Interviewer: The target is the carnitine operon protein CaiE from Sedimentisphaera: MIHKGPYGREPEIAQSAFVHPSAVIIGNVKIGENVFVGPNASLRADESQSTITVGNNSNIQDNVVMHCLENSSVDVGENCTLGHNVILHAPCKTGTHCSIGFGSILFNCTVGSKVVIKHNCSIDNIEIGSNNLVDSGMIIGGEKDIYKIRELDVKNREFAEDVLKCCLDLAKRYKKIEAEIQSKYQ

The starting binder is a nanobody: QVQLQESGGGLVQAGGSLRLSCAASGNTYSIYYTGWYRQAPGKEREFVASIRSDGSTDYADSVKGRFTISRDNAKNTVYLQMNSLKPEDTAVYYCAVLLRGPSGNRPGYVYWGQGTQVTVSS

A model of the two together, with the target as the first chain:
């Protein structure tokens, strides 16, 4: 279900992107090239002067939720993976090549590039620099918690890149059968 | 690109005072946050106090009213004045700084000091 929000802004979705029919995209949402938006994802930029942007080659997995406050944005960079049940709530920004694990919540934060946030993390009120790792189950509520952030190691970086490559290939395969999928949701 | 040197630790009787210093050197202009943390034997590192570039401060509940954080910008040094010390304050104290990236909106780097021991005898 793709439609304009109550302030008249319509989604702008690149032709090469795949959006699963069960996904909901509402309002001022910009989806880049080769993006995958999985089943039951909900991207809603429907408040005044709100924006969601998803960079090229990123994948938005099942049940991901993105929402904005008034006059705020969720900005996801290029080549990012947002795992199942991830929540991004504005203000929120990521750089490129980030991997956000299952069930993690990002709110009121900025993350750099090549950041890996593992599963079930709560990231709030902080700037996380590039090339860092947050292990599963961490609660980071501001600069008080910076000791919970560690440098991204080679194995986790390579795993995240391998997943990204697999998801990009899968997105292209879904795109090839898009018409058939859409016809079955009628 | 930033080096931190903590000093001022030592042995003190309960009820006494110490002043810790965190001197920053190198490219210090982009520092926007300095924090003190501590780690007692067998425990996780915990937050103690912080000061931001705008002068705002914050304190852990366990040290409010006893500890005061301050900054001398001319010396690139942050101080932690610790009064009414308790045996529970015994720990290695670390300072950490956060730097903004070159464009001011990019997340930056965290730098940690090597720590200074504070021991409060009962």
């Amino acid at each position: 279900m793709i439609h304009k929000g109550p302030y008249g802004r319509e989604p702008e979705i690149a032709q090469s992107a795949f959006v699963h029919p069960s996904a909901v995209i509402i309002g001022n949402v910009k989806i880049g090239e080769n993006v995958f938006v999985g089943p039951n994802a909900s991207l809603r930029a429907d408040e005044s002067q709100s924006t969601i942007t998803v960079g090229n080659n990123s994948n938005i997995q099942d049940n991901v939720v993105m929402h904005c406050l008034e006059n705020s944005s969720v900005d996801v960079g290029e080549n990012c993976t947002l795992g199942h049940n991830v929540i991004l709530h504005a203000p929120c920004k990521t750089g490129t090549h980030c991997s956000i694990g299952f069930g993690s919540i990002l709110f009121n934060c900025t993350v750099g590039s090549k950041v890996v946030i593992k599963h079930n993390c709560s990231i709030d009120n902080i700037e996380i620099g590039s090339n860092n790792l947050v292990d599963s189950g961490m609660i980071i509520g501001g600069e008080k918690d910076i000791y919970k952030i560690r440098e991204l190691d080679v194995k986790n970086r390579e795993f995240a890149e391998d997943v990204l490559k697999c998801c990009l290939d899968l997105a292209k395969r879904y795109k090839k059968i898009e018409a058939e999928i859409q016809s079955k949701y009628q | 690109q930033v080096q931190l040197q903590e000093s001022g630790g030592g042995l003190v009787q309960a009820g006494g005072s110490l002043r810790l210093s965190c001197a920053a050197s190198g490219n210090t202009y982009s520092i926007y946050y300095t924090g003190w943390y501590r780690q007692a034997p067998g425990k996780e590192r915990e937050f103690v106090a912080s000061i931001r570039s705008d002068g705002s401060t914050d304190y852990a509940d366990s040290v409010k009213g006893r500890f005061t954080i301050s900054r001398d910008n001319a010396k690139n040094t942050v101080y932690l004045q610790m009064n009414s010390l308790k045996p529970e304050d015994t720990a290695v104290y670390y300072c950490a700084v956060l730097l903004r990236g070159p464009s001011g909106n990019r997340p930056g780097y965290v730098y940690w000091g090597q720590g200074t021991q504070v021991t409060v005898s009962s």

How does it sit, numbering each chain sequentially?

Designer: Every structure and outcome here is predicted rather than measured. The binder's framework residues Y37, R45, F47 and W112 gather around the target's E143 to Y147 stretch, where a loop meets a helix. Binder Y33 in CDR1 and L98 in CDR3 join them. Binder R52, D58 and R100 form salt bridges with target E143, K144 and E127 respectively, while P107 in CDR3 rests against target T110, V111 and G112.

Interviewer: What does N105->D do in CDR3?

Designer: It comes out ahead in the prediction and becomes the working design. The asparagine grazes target T110 and the aspartate has no lasting partner, so the contacts don't explain the gain.

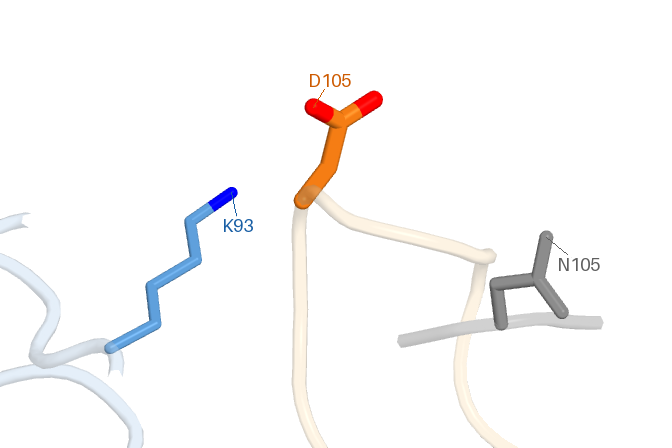
N105->D near target K93, with the old side chain gray, the new one orange and the target blue. The close-ups each come from a single predicted structure, whose polar contacts are dashed; the discussion ignores those that don't recur across predictions.

Interviewer: And L98->Y/Y109->F?

Designer: That scores far below the working design. Binder L98 normally lies against target E143 and I146, and Y109 skims G129. The variant has no reliable placement, so its contacts can't be read.

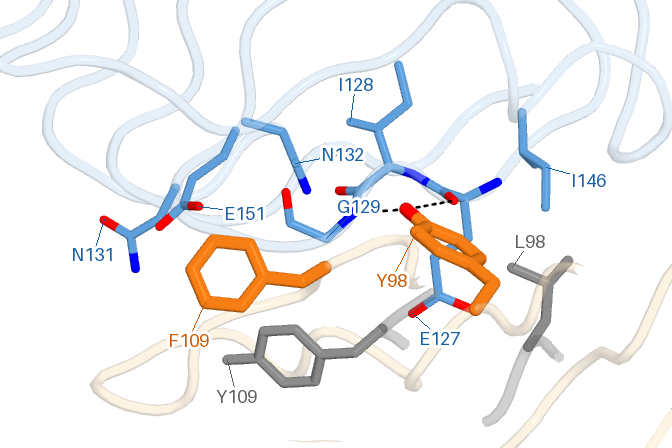
L98->Y/Y109->F, with target E127, G129 and I146.

Interviewer: What about Y32->R/L98->Y/G104->N?

Designer: It is computed to be unfavorable. Tyrosine 98 trades target I146 for I126 and E127, hydrogen bonding to the latter's backbone. The other new residues make only glancing contact, and no single substitution can be blamed.

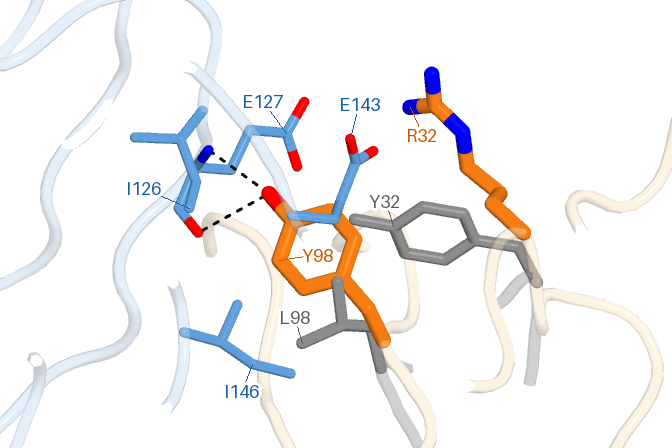
L98->Y/Y32->R, with target I126, E127, E143 and I146.

Interviewer: How does G101->Y/G104->Q/D105->Y/P107->Y fare?

Designer: It comes out behind in the prediction. Tyrosine 105 reaches target K93 and G95, where aspartate had no partner, but the other new side chains touch lightly or not at all. The added bulk seems to buy little.

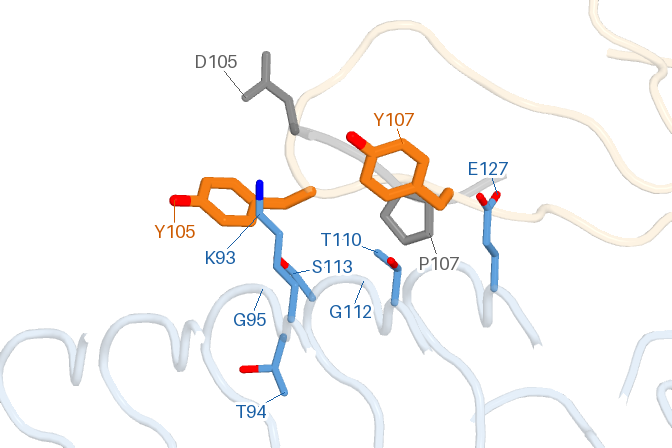
P107->Y/D105->Y, with target K93, G95 and T110.

Interviewer: And R106->N/G108->A/Y109->T?

Designer: This round scores above the working design and is kept. Alanine 108 retains glycine's backbone hydrogen bond to target G129 and adds contact with E127. Binder N106 brushes target S130, T109 sits free, and V110 now meets I146. The alanine's methyl may improve the fit, though it isn't tested alone.

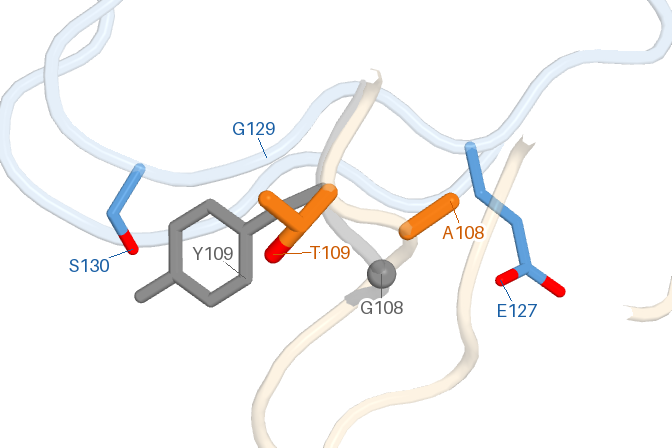
G108->A/Y109->T, with target E127, G129 and S130.

Interviewer: What comes of S30->N/G104->P?

Designer: The pair is computed to be favorable and carries forward. Position 30 stays off the target, and proline 104 grazes target T110 as well as K93. Binder Y37 gains a hydrogen bond to target K144's backbone, while D58 loses its salt bridge. Proline might help by stiffening CDR3.

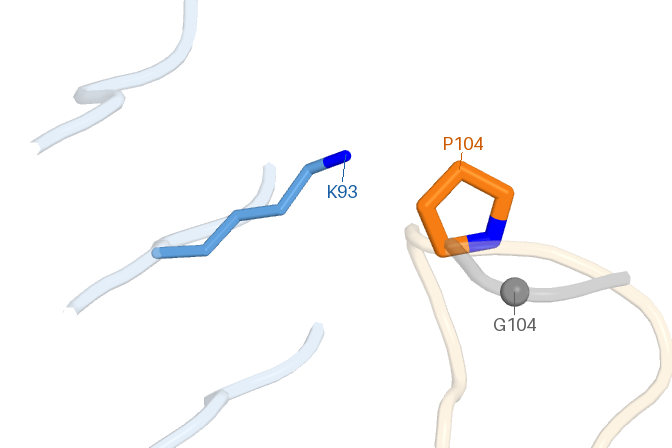
G104->P, with target K93.

Interviewer: And P107->K by itself?

Designer: It falls far behind in the prediction. Proline sits against target T110, V111, G112 and E127, whereas lysine finds no stable contact. The binder shifts, losing the backbone hydrogen bonds that D105 by now makes with target S113 and S130. The compact ring probably supplies both fit and loop shape.

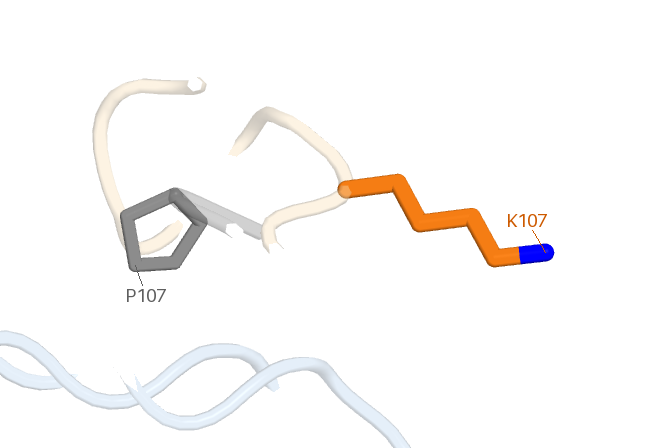
P107->K, with the old binder overlaid on the new pose.

Interviewer: What about Y33->W/P107->N?

Designer: That is computed to be strongly unfavorable. Tryptophan 33 adds target I146 to its E143 contact, but asparagine 107 keeps only G112. Neighboring hydrogen bonds to target S113 and S130 vanish, again suggesting that proline organizes the loop.

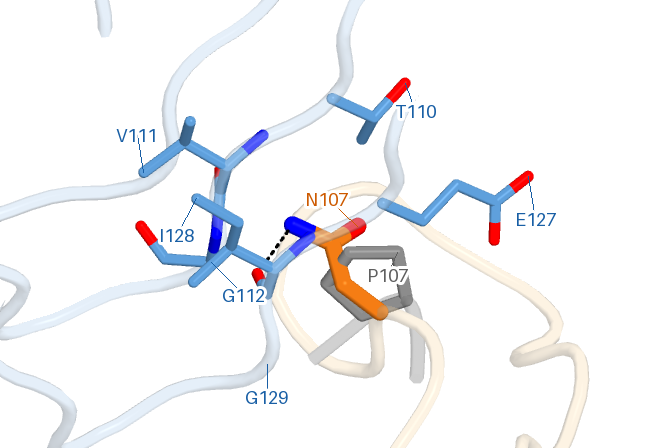
P107->N, with target T110, V111, G112 and E127.

Interviewer: And Y32->D/Y33->T/L98->M/N106->M?

Designer: It scores far below the working design. It replaces binder Y33 and L98, which both touch target E143, and N106, which hydrogen bonds to target S130's backbone. No dependable pose emerges to show which matters most.

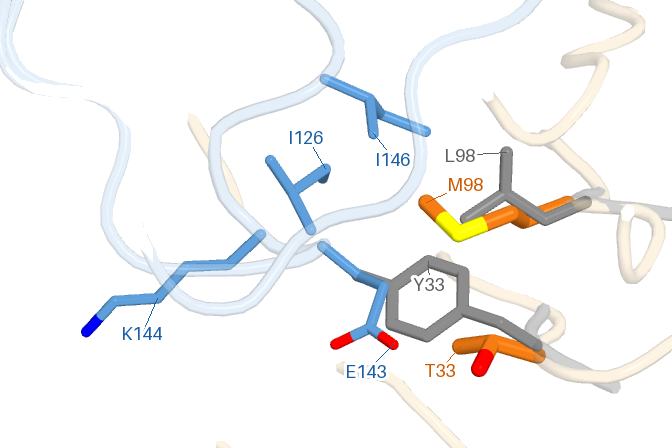
L98->M/Y33->T overlaid on the earlier pose, with target E143 and I146.

Interviewer: How about R52->K/L99->V/G101->S/S103->D?

Designer: This set comes out ahead in the prediction and becomes the working design. Lysine 52 in CDR2 preserves the salt bridge to target E143, and the other three positions lack steady contacts before and after. Binder D105 gains packing and another hydrogen bond with target S113, while P107 gives up V111 and E127. The benefit may be indirect.

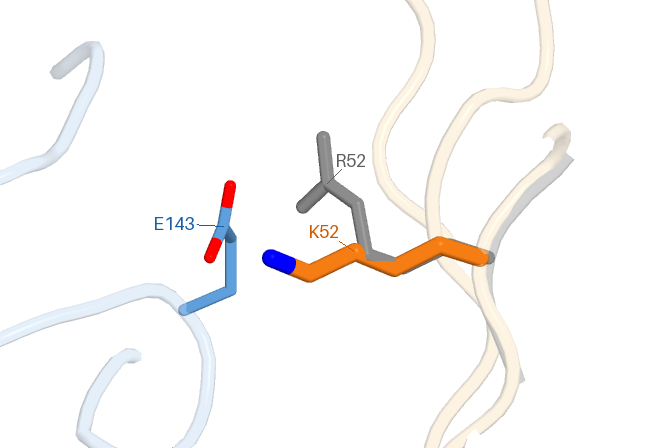
R52->K, with target E143.

Interviewer: What does L98->Y/P107->L give?

Designer: A result far behind in the prediction. Tyrosine adds target I126 and E127, and leucine adds V111, yet binder D105 loses its hold on target S113. Extra contact apparently cannot make up for a disturbed loop.

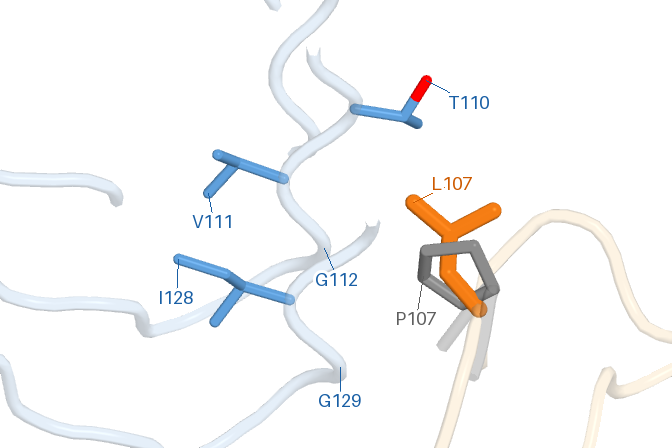
P107->L, with target T110, V111 and G112.

Interviewer: And L98->R/D105->S/P107->H?

Designer: It is computed to be very unfavorable. Arginine 98 forms a salt bridge with target E143, but binder K52 loses its own, perhaps through competition. Serine 105 trades target S113 for a backbone bond to S130, and histidine 107 leaves T110 and G112.

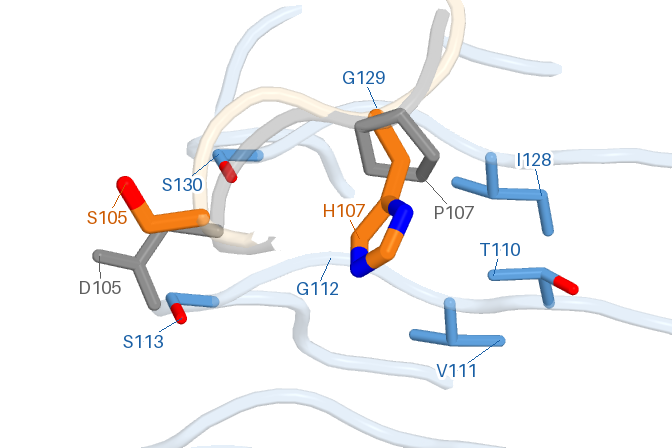
P107->H/D105->S, with target T110, G112, S113 and S130.

Interviewer: What about D58->Y/D105->T/V110->I?

Designer: That scores far below the working design. Isoleucine meets target I146 more fully than valine, but tyrosine 58 loses a faint touch on K144 and threonine 105 lets go of S113. The binder shifts, and its N106 releases target S130.

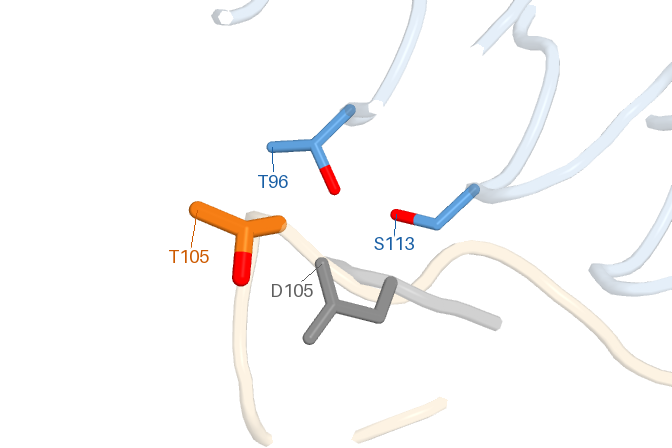
D105->T, with target T96 and S113.

Interviewer: And Y32->W/Y33->W/D105->P/N106->D?

Designer: The prediction puts it far behind. Aspartate 106 adds a hydrogen bond to target S130, but proline 105, lacking both a backbone NH and a polar side chain, loses S113. Tryptophan 32 swaps tyrosine's hydrogen bond to target E127 for packing, and tryptophan 33 loses I146.

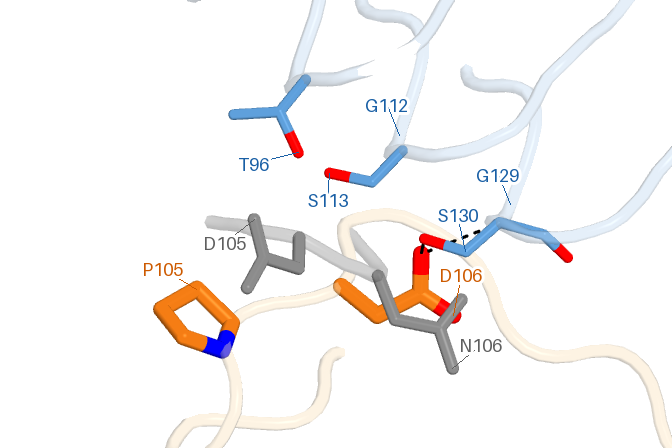
N106->D/D105->P, with target S113, G129 and S130.

Interviewer: How does D58->S/N106->R do?

Designer: It scores below the working design. Serine 58 makes no lasting contact, and arginine 106 leaves target S130 to skim T110 and E127. Binder D105 moves from target S113 to K93, so the long arginine may be rearranging the loop.

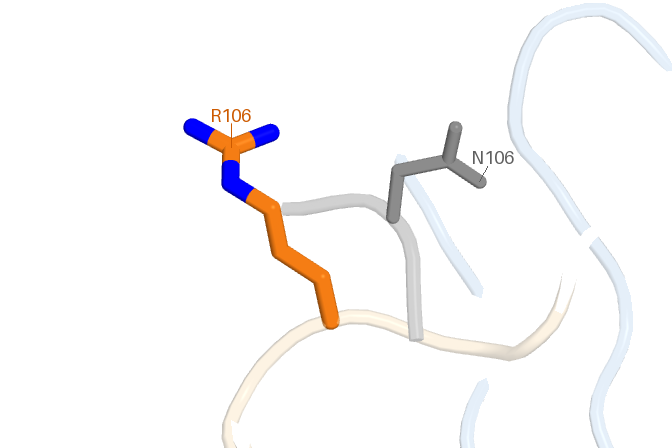
N106->R, with the old binder overlaid on the new pose.

Interviewer: And L98->P/R100->A/N106->G?

Designer: This round is computed to be strongly unfavorable. Proline 98 keeps target I146 but loses E143, and alanine 100 cannot form the salt bridge to E127. Glycine 106 bonds to target N131 instead of S130. In the shifted pose, binder D105 leaves target S113 for K114.

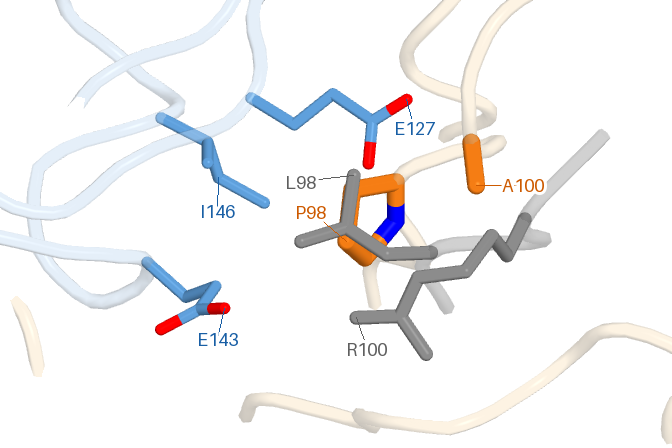
L98->P/R100->A, with target E127, E143 and I146.

Interviewer: What about Y33->N/L98->F/P104->R/V110->F?

Designer: It comes out far behind in the prediction. Binder Y33, L98 and, lightly, V110 all meet target I146 beforehand, so two phenylalanines might crowd that spot. Without a trustworthy pose, that remains a guess.

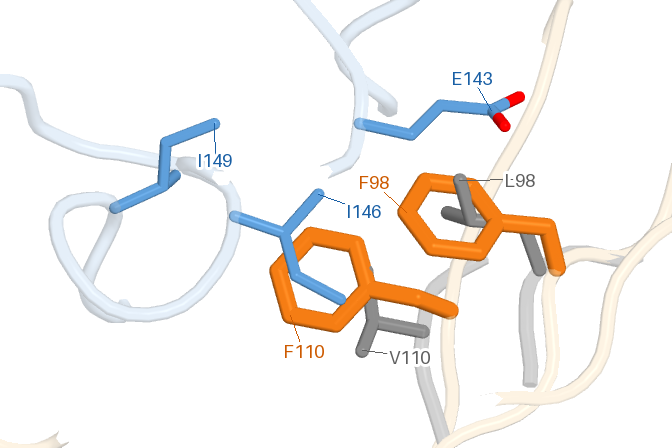
L98->F/V110->F, with target E143, I146 and I149.

Interviewer: Which design is best overall?

Designer: The one carrying S30->N/R52->K/L99->V/G101->S/S103->D/G104->P/N105->D/R106->N/G108->A/Y109->T. It scores far above the start, with a confidently predicted interface.

Its sequence is: QVQLQESGGGLVQAGGSLRLSCAASGNTYNIYYTGWYRQAPGKEREFVASIKSDGSTDYADSVKGRFTISRDNAKNTVYLQMNSLKPEDTAVYYCAVLVRSPDPDNPATVYWGQGTQVTVSS

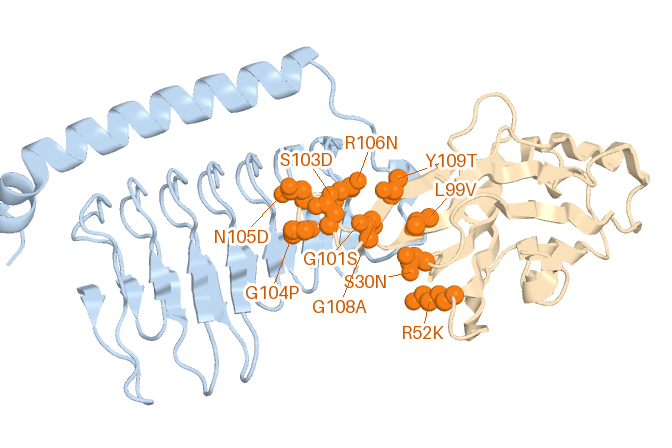
The final complex, target pale blue and binder pale orange, with side chains that differ from the start as orange spheres.

Interviewer: So what does this target want from a binder?

Designer: The predictions favor aromatic and hydrophobic cover for target E143 to Y147, supplied by binder Y33, Y37, F47, L98 and W112, although the framework positions are never varied. They also favor positive charges at binder 52 and 100, facing target E143 and E127, with Y32 hydrogen bonding to the latter.

In CDR3, they favor short polar side chains, D105 and N106, against target S113 and S130, followed by compact P107 and A108. Every variant replacing P107 or L98 falls behind, though only P107->K isolates the effect. The predictions argue against replacing those two, or adding bulk that gains contact at the cost of the loop's hydrogen bonds.